# Mutating a helical minibinder against a MerR family regulator

The target is a MerR family transcriptional regulator from Sphingomonadales, and the sequence used here may be just one domain of it.

Target sequence: MTSVDKIRAKAVKEICGFGSVAMIDYLERSGVFIPQIRRRKRRGVPRLYTFRDVLILKTIATLLENGASVAAIKDALEKLQAYRWKADPAVLEHSPGAIRHLVFSGGNFYFPRSRDELVDLTFDGQLTFAFVLDLDRLHTVVQSEWGQERIRLLG

Starting minibinder, 87 residues: GDEEKEKIIKEKYEKFKKQFEELAVKVLKDKEKNLDKFEEFVDEFDDFFLDFVDKVEDDDYLFKLFEKYLGKLLIEINGFAKYVNNN

Co-folded model of the target and the binder:
């Protein structure tokens, strides 16, 4: 193992909060998750995941826990342009005007483009019982857990 | 052939489902005593799932059957394991 920027599925499971490593593979085979580094399937060859992969998988895990369907999650990832994120442990780069929040309510996703829109959707009562995903906060959480996992592996 | 793989899907589903249900009860009664055994079960299930899905994924009928039984069970195991980790 020569790359310091990749981890194995068991570590990904722990960071993202999946209960089973097989769930990660299932999400890939179903087309919900697309790994950054595409590799041919090989029996007995472990899969390696980049920081961006982990960030996306944590997003998926979080949305599943809040009742989003697989189809809705796939669509949400496309609208967030998650596979174009320039993400590493130090920084998540966003273009000006990029979507930074995701609101899930009543089985639907909303993508406010400003703080005023977010407040209008949630605190001013347009939506009730909304779940809000803050992408910068998610990055911070994954960054911390990624760092802790690297320290644990060093030992 | 395909009939052998269908038999394996159904047999493994019944085996893993029974093991899961028995271990889940034990973990709920005494997590500290039973957590290691439960984690060994999840590893065994993961190993089978990851290996066997490759053998059926190119056959539409077998893959749907695999998803119906073992995919459903995976979701249940994943959810319970998540609950155990959080409590």
């Amino acid at each position: 193992m020569t790359s310091v920027d990749k981890i194995r599925a068991k570590a990904v499971k722990e960071i993202c909060g999946f209960g089973s490593v097989a769930m990660i593979d299932y999400l890939e085979r179903s087309g919900v998750f697309i790994p950054q580094i595409r590799r041919r399937k090989r029996r007995g060859v472990p899969r390696l995941y980049t920081f961006r992969d982990v960030l996306i998988l944590k997003t998926i895990a979080t949305l599943l826990e809040n009742g989003a369907s697989v189809a809705a999650i796939k669509d949400a990832l496309e609208k967030l342009q998650a596979y174009r994120w320039k993400a590493d442990p130090a920084v998540l780069e966003h273009s000006p005007g990029a979507i930074r929040h995701l609101v899930f309510s009543g089985g639907n996703f909303y993508f406010p483009r400003s703080r005023d829109e977010l407040v209008d959707l949630t605190f001013d009562g347009q939506l009730t019982f909304a779940f809000v995903l803050d992408l910068d906060r998610l990055h911070t959480v994954v960054q911390s857990e990624w760092g802790q996992e690297r320290i644990r592996l060093l030992g | 052939g395909d009939e052998e793989k269908e038999k394996i899907i159904k047999e493994k589903y019944e085996k893993f489902k029974k093991q899961f249900e028995e271990l889940a009860v034990k973990v709920l009664k005494d997590k500290e005593k039973n957590l290691d055994k439960f984690e060994e079960f999840v590893d065994e299930f993961d190993d089978f799932f990851l290996d066997f899905v490759d053998k059926v994924e190119d056959d539409d009928y077998l893959f749907k059957l695999f998803e119906k039984y073992l995919g459903k069970l995976l979701i249940e195991i994943n959810g319970f394991a998540k609950y155990v980790n959080n409590n």

The site centers on a target loop, G17 to S20, and the helix that follows it. Along that helix, V21, A22, M23 and Y26 offer a largely nonpolar surface, bordered by the charged D25 and R29. The binder meets it mainly with its second and third helices.

All the structures and binding effects here are computed predictions, and however plausible they look, none has been measured. Each round mutates the best design so far and is compared with it.

## Round 1: D46F

D46F, compared with the starting design, is predicted to reduce affinity sharply. Binder D46, on helix 2, packs against target S20 and V21 and hydrogen-bonds to S20 and the V21 backbone. Aspartate suits the start of a helix, where backbone NH groups need partners. Phenylalanine is bulky and cannot make those bonds, which may be why no reliable pose emerges. The mutation is dropped.

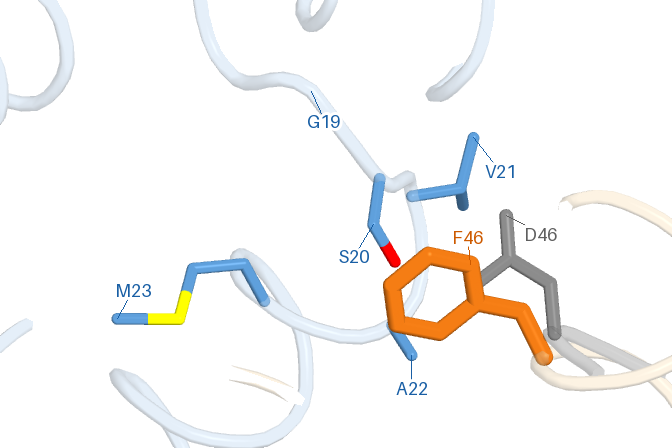
D46F laid onto the earlier design's pose near target S20, V21 and A22, with the old side chain gray, the new one orange and target residues blue. These views use one predicted model apiece and draw its polar contacts as dashes; some don't hold up in repeat predictions, and the text doesn't count them.

## Round 2: D46T

The D46T variant, modelled with the target, is seemingly a much weaker binder, again without a trustworthy pose. Threonine is small and polar, so avoiding bulk is evidently not enough. The bonds to target S20 and V21 probably depend on the carboxylate's reach and charge. D46 stays.

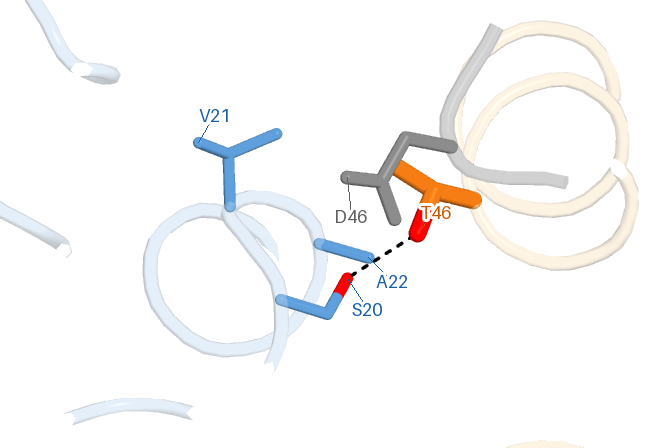
D46T beside target S20, V21 and A22.

## Round 3: L50I

Taken on its own, L50I appears to favor binding in the prediction. Leucine at this helix 2 position packs against target A22 and D25, and isoleucine keeps both while adding V21. Branching closer to the backbone may simply fit this nonpolar patch better. I50 is carried forward.

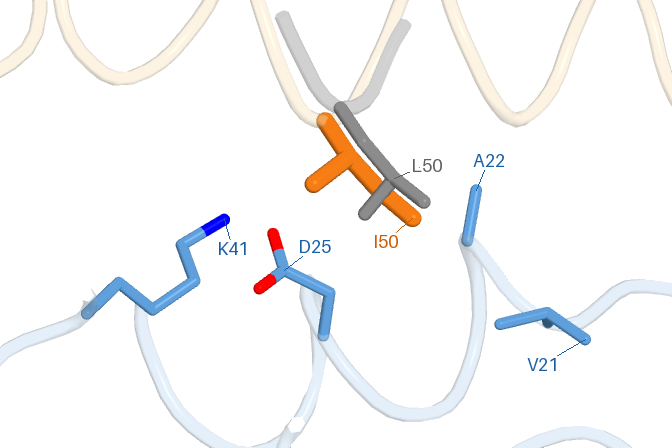
L50I with target V21, A22, D25 and K41.

## Round 4: V42T

The V42T variant probably binds worse, as modelled. Binder V42, on helix 2, rests against target S20, whereas threonine finds no lasting contact. Binder D46 also loses its packing on S20 and V21. The two side chains are similar in shape, so the likely problem is replacing a methyl with a hydroxyl beside D46. V42 stays.

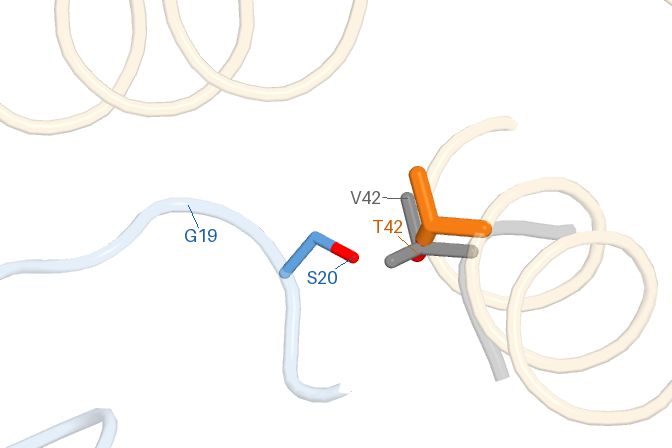
V42T near target G19 and S20.

## Round 5: L74I

L74I is predicted to reduce affinity greatly. Binder L74, on helix 3, lies across target A22, M23 and Y26. Isoleucine keeps M23 and Y26 but loses A22, as does binder I50.

New contacts appear, from binder F45 to target A22, F49 to target D25 and D58 to target K41, but they do not compensate. The early branch may disturb how the binder sits over A22. L74 is kept.

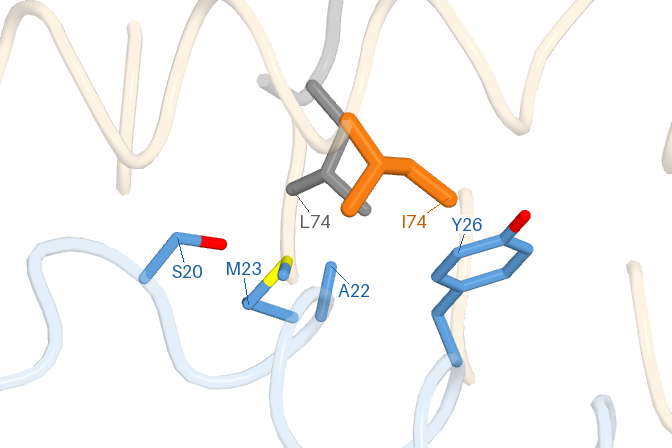
L74I against target A22, M23 and Y26.

## Round 6: N78P

Modelled in complex, N78P looks like a far weaker binder. Binder N78, on helix 3, hydrogen-bonds to the backbone of target G19 and S20 and packs against M23. The variant cannot be placed with confidence. Proline lacks the side-chain amide and tends to kink helices, and either could be responsible. N78 stays.

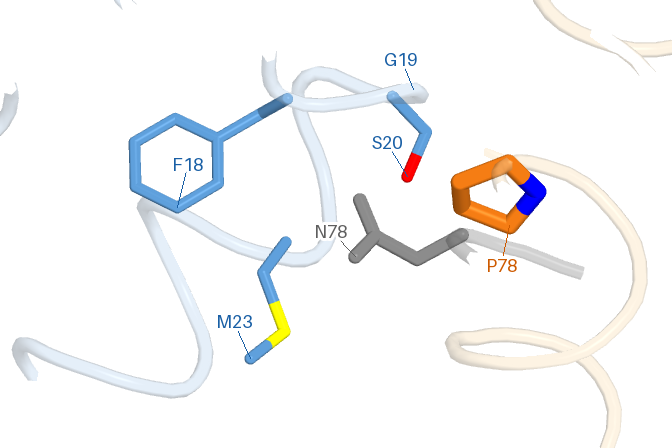
N78P near target G19, S20 and M23.

## Round 7: K82S

By itself, K82S is predicted to favor binding. In the best design so far, this helix 3 lysine packs against target F18 and E65 and forms a salt bridge with E65. Serine instead hydrogen-bonds to E65 and the G17 backbone, and binder I75 gains contact with target M23.

Exposed salt bridges are often worth little, and a short side chain may let the helix settle closer. S82 is carried forward.

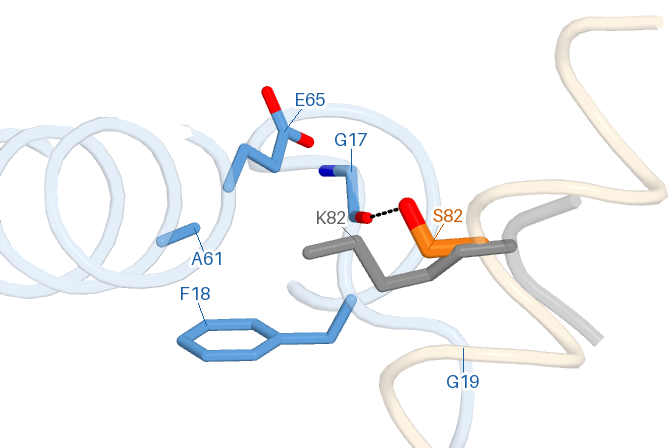
K82S with target G17, F18 and E65.

## Round 8: D60S

The D60S variant is expected to bind about equally well. Binder D60, on helix 3, only grazes target R29, and serine has no persistent contact. R29 gains backbone hydrogen bonds with binder V53 and V56 and a salt bridge with D58, while binder D46 loses a bond to the target's A22 backbone. The reshuffle brings no clear gain, so D60 stays.

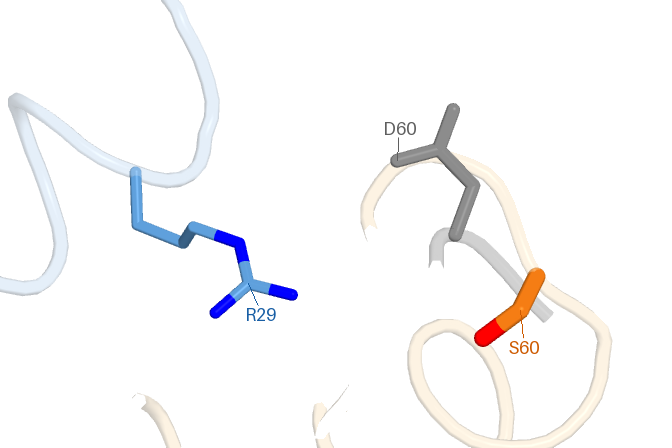
D60S near target R29.

## Round 9: E11D, F63Y and E67H

Together, E11D, F63Y and E67H are predicted to preserve affinity. Binder position 11, on helix 1, has no regular target contact either way. On helix 3, F63 packs against target Y26 and R29, while tyrosine only brushes R29. H67 still touches Y26 but lacks the glutamate's hydrogen bond.

Binder I75 gains contact with Y26, and binder D51 loses a salt bridge to target R43. Individual effects could be cancelling out, and none of the three is adopted.

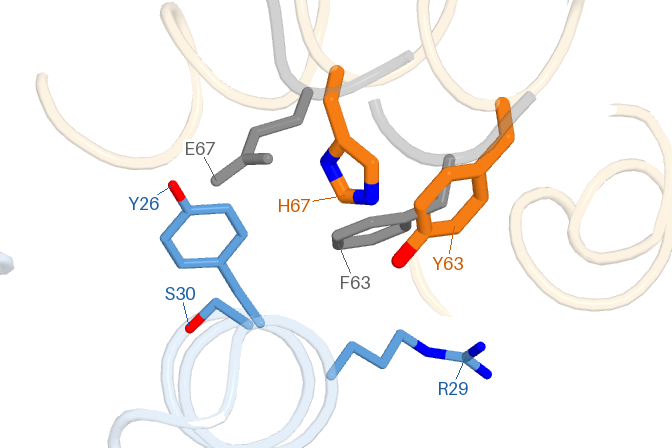
E67H and F63Y near target Y26, R29 and S30.

## Round 10: N78H

The modelled N78H variant is seemingly a much weaker binder and has no dependable pose. Histidine can hydrogen-bond and is easier on a helix than proline, yet it fares badly too. This suggests that the backbone of target G19 and S20 calls for the size and geometry of asparagine's amide. N78 is retained.

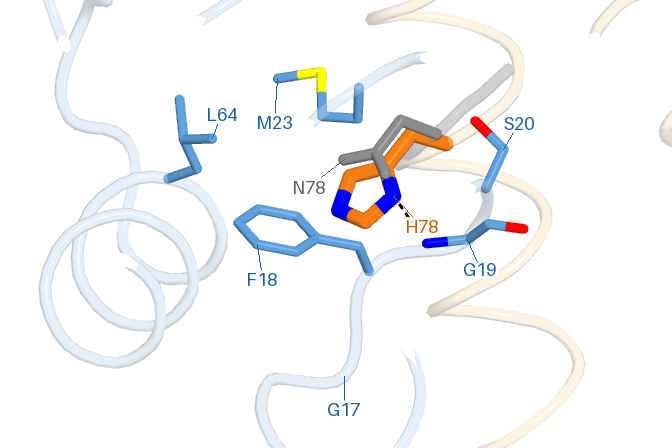
N78H beside target G19, S20 and M23.

## Round 11: F49K

On its own, F49K appears to disfavor binding in the model. Binder F49, on helix 2, packs against target A22 and Y26. Lysine keeps A22 and forms a salt bridge with target D25, but it loses Y26 and brings positive charge close to target R29.

Binder I50 also loses A22 and D25, and the bridge from binder D51 to target R43 disappears. Repulsion and disrupted packing plausibly outweigh the new ion pair. F49 stays.

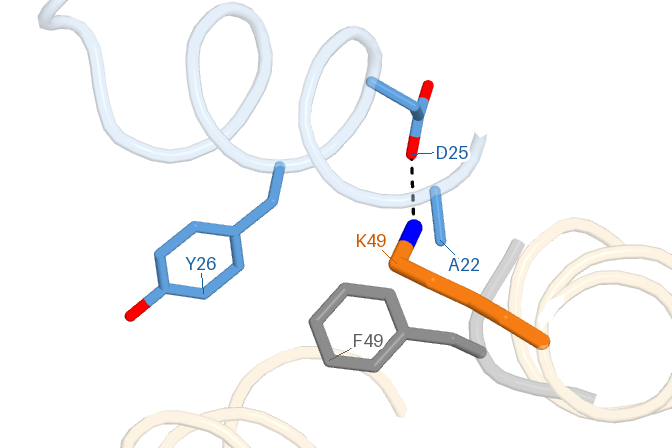
F49K with target A22, D25 and Y26.

## Round 12: K55A

K55A probably binds about as well as the best design so far, going by the prediction. Binder K55, on helix 2, sits near the like-charged target R43, and alanine makes no steady contact. Removing that repulsion might help, but binder D51 also loses its salt bridge to R43, so the effects may offset. K55 is kept.

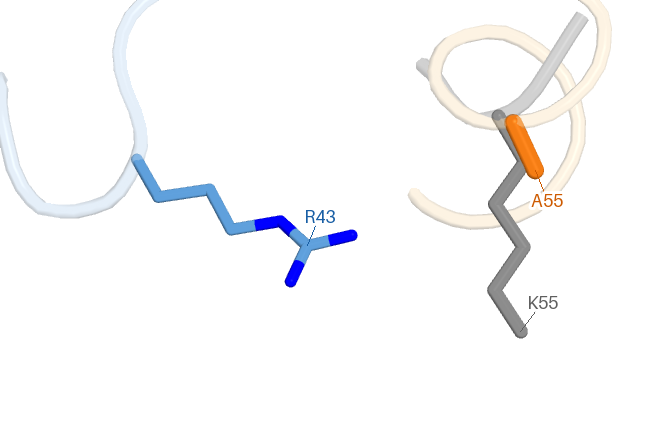
K55A near target R43.

## Round 13: L74F

L74F is predicted to reduce affinity by a wide margin. Phenylalanine touches the same target residues as leucine, A22, M23 and Y26, and binder I75 even gains target Y26 and V70.

The losses are on helix 2, where binder V42 and D46 stop packing on target S20 and D46 loses its bond to the V21 backbone. The larger ring may wedge that helix away from the target. L74 stays.

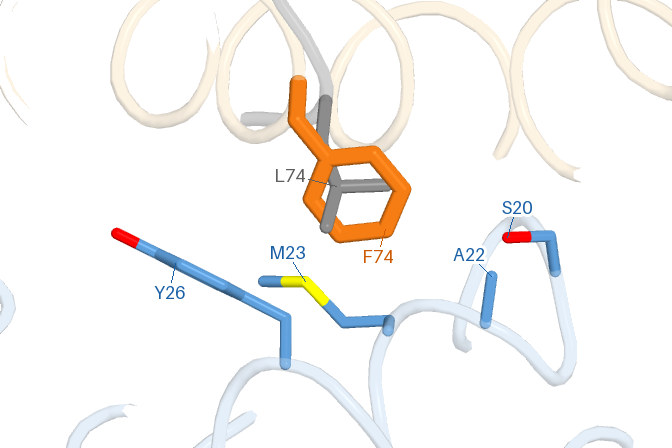
L74F with target S20, A22, M23 and Y26.

## Round 14: F49L

The F49L variant, in its modelled complex, is seemingly no different as a binder. Leucine keeps target A22 and gives up Y26, which binder F66 now touches, while binder I75 gains target V70. Read alongside F49K, this suggests that nonpolar character matters more here than the ring. With no gain, F49 remains.

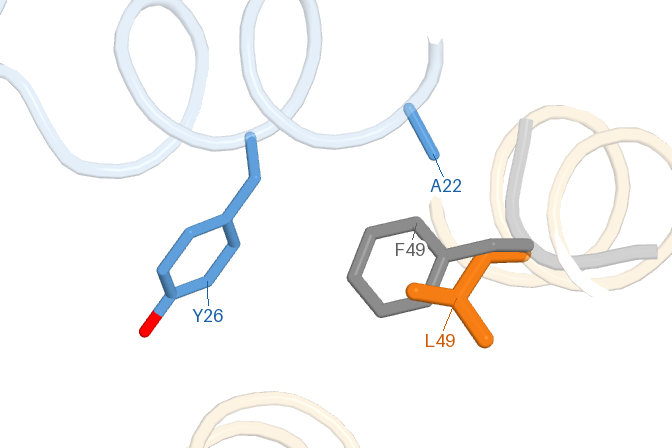
F49L against target A22 and Y26.

## Round 15: V53Y, G71V and I75F

As a set, V53Y, G71V and I75F are predicted to favor binding. On helix 2, V53 packs only against target R29, and tyrosine adds Y26. On helix 3, G71 hardly reaches Y26, while valine packs against it. F75 extends the isoleucine's M23 contact to target Y26 and V70.

Binder D43 gains a salt bridge with target K10, and binder I50 a backbone hydrogen bond with R29. Binder F63 loses R29, and E67 loses Y26 altogether. Fuller burial of Y26 is a plausible explanation, though no single mutation can be credited. All three are carried forward.

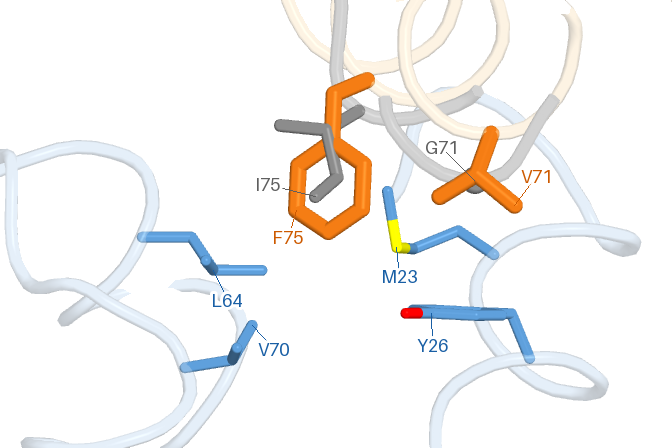
I75F and G71V near target M23, Y26, L64 and V70.

## Round 16: I50V, L74Y and S82A

The variant with I50V, L74Y and S82A probably binds far worse, and its predicted pose is unreliable. Valine shortens the binder side chain over target A22 and D25. Tyrosine puts a ring against target A22, M23 and Y26, and alanine removes the hydroxyl that bonds to target G17 and E65. L74F makes the tyrosine a suspect, but this round cannot separate the three. All are dropped.

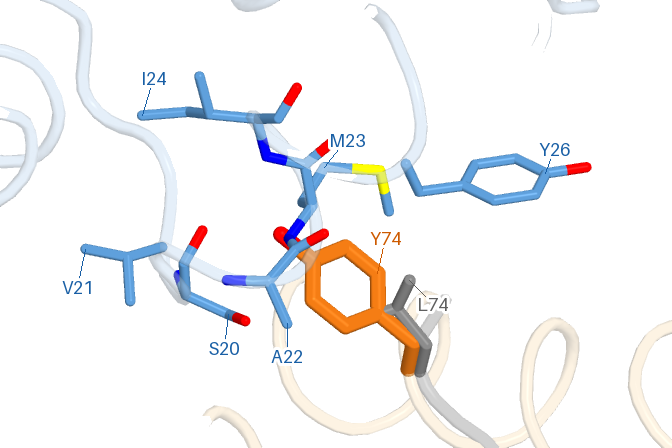
L74Y laid onto the earlier design's pose, near target A22, M23 and Y26.

## Round 17: L74M

L74M is predicted to preserve affinity. Methionine keeps leucine's contacts with target A22, M23 and Y26. Binder I50 picks up target V21, N78 packs against target S20, and E57 forms a salt bridge with target R29, all without a clear benefit. Methionine's flexible chain presumably adapts to a space that suits neither isoleucine nor phenylalanine. L74 stays.

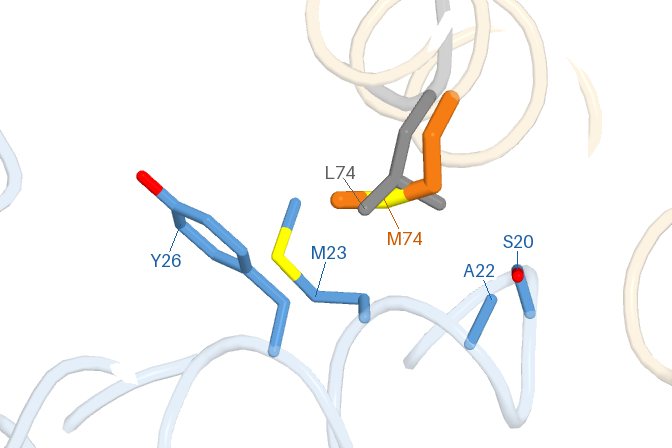
L74M against target A22, M23 and Y26.

## The resulting design

The best design overall comes from round 15 and carries L50I, V53Y, G71V, I75F and K82S. It is predicted to bind far better than the starting design, with a confidently modelled interface.

Final sequence: GDEEKEKIIKEKYEKFKKQFEELAVKVLKDKEKNLDKFEEFVDEFDDFFIDFYDKVEDDDYLFKLFEKYLVKLLFEINGFASYVNNN

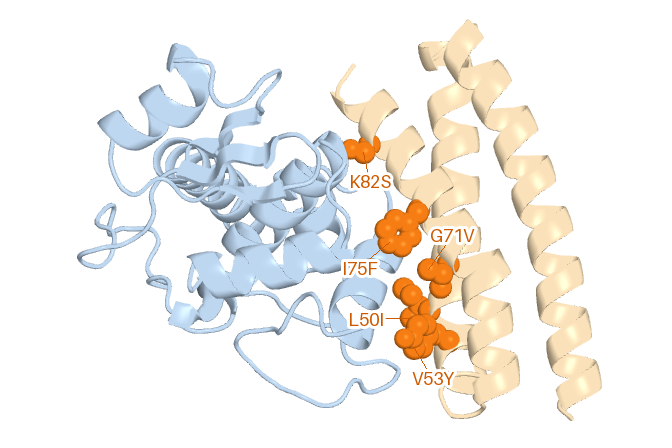
The whole final complex, with the target pale blue, the binder pale orange and side chains that differ from the start as orange spheres.

## What this target wants from a binder

The predictions favor two precise polar anchors at the target's G19 to V21 turn: aspartate at binder position 46 and asparagine at 78. Every replacement tried at either loses the confident pose. Nonpolar V42 seems to support the first anchor, and a short serine at 82, facing target G17 and E65, does better than lysine.

Over target A22, M23 and Y26, the models favor closely fitted nonpolar side chains. Binder position 74 takes leucine or methionine, 50 prefers isoleucine to leucine, and 49 accepts phenylalanine or leucine. Larger residues around target Y26 are favored as a group, namely Y53, V71 and F75.

At the rim, binder D43 and D54 pair with target K10 and R29, though neither is tested by mutation, and the changes at binder positions 55 and 60 make little predicted difference. The things to avoid are disturbing either anchor, putting threonine at 42, placing a ring or an early branch at 74, and bringing positive charge to 49, next to target R29.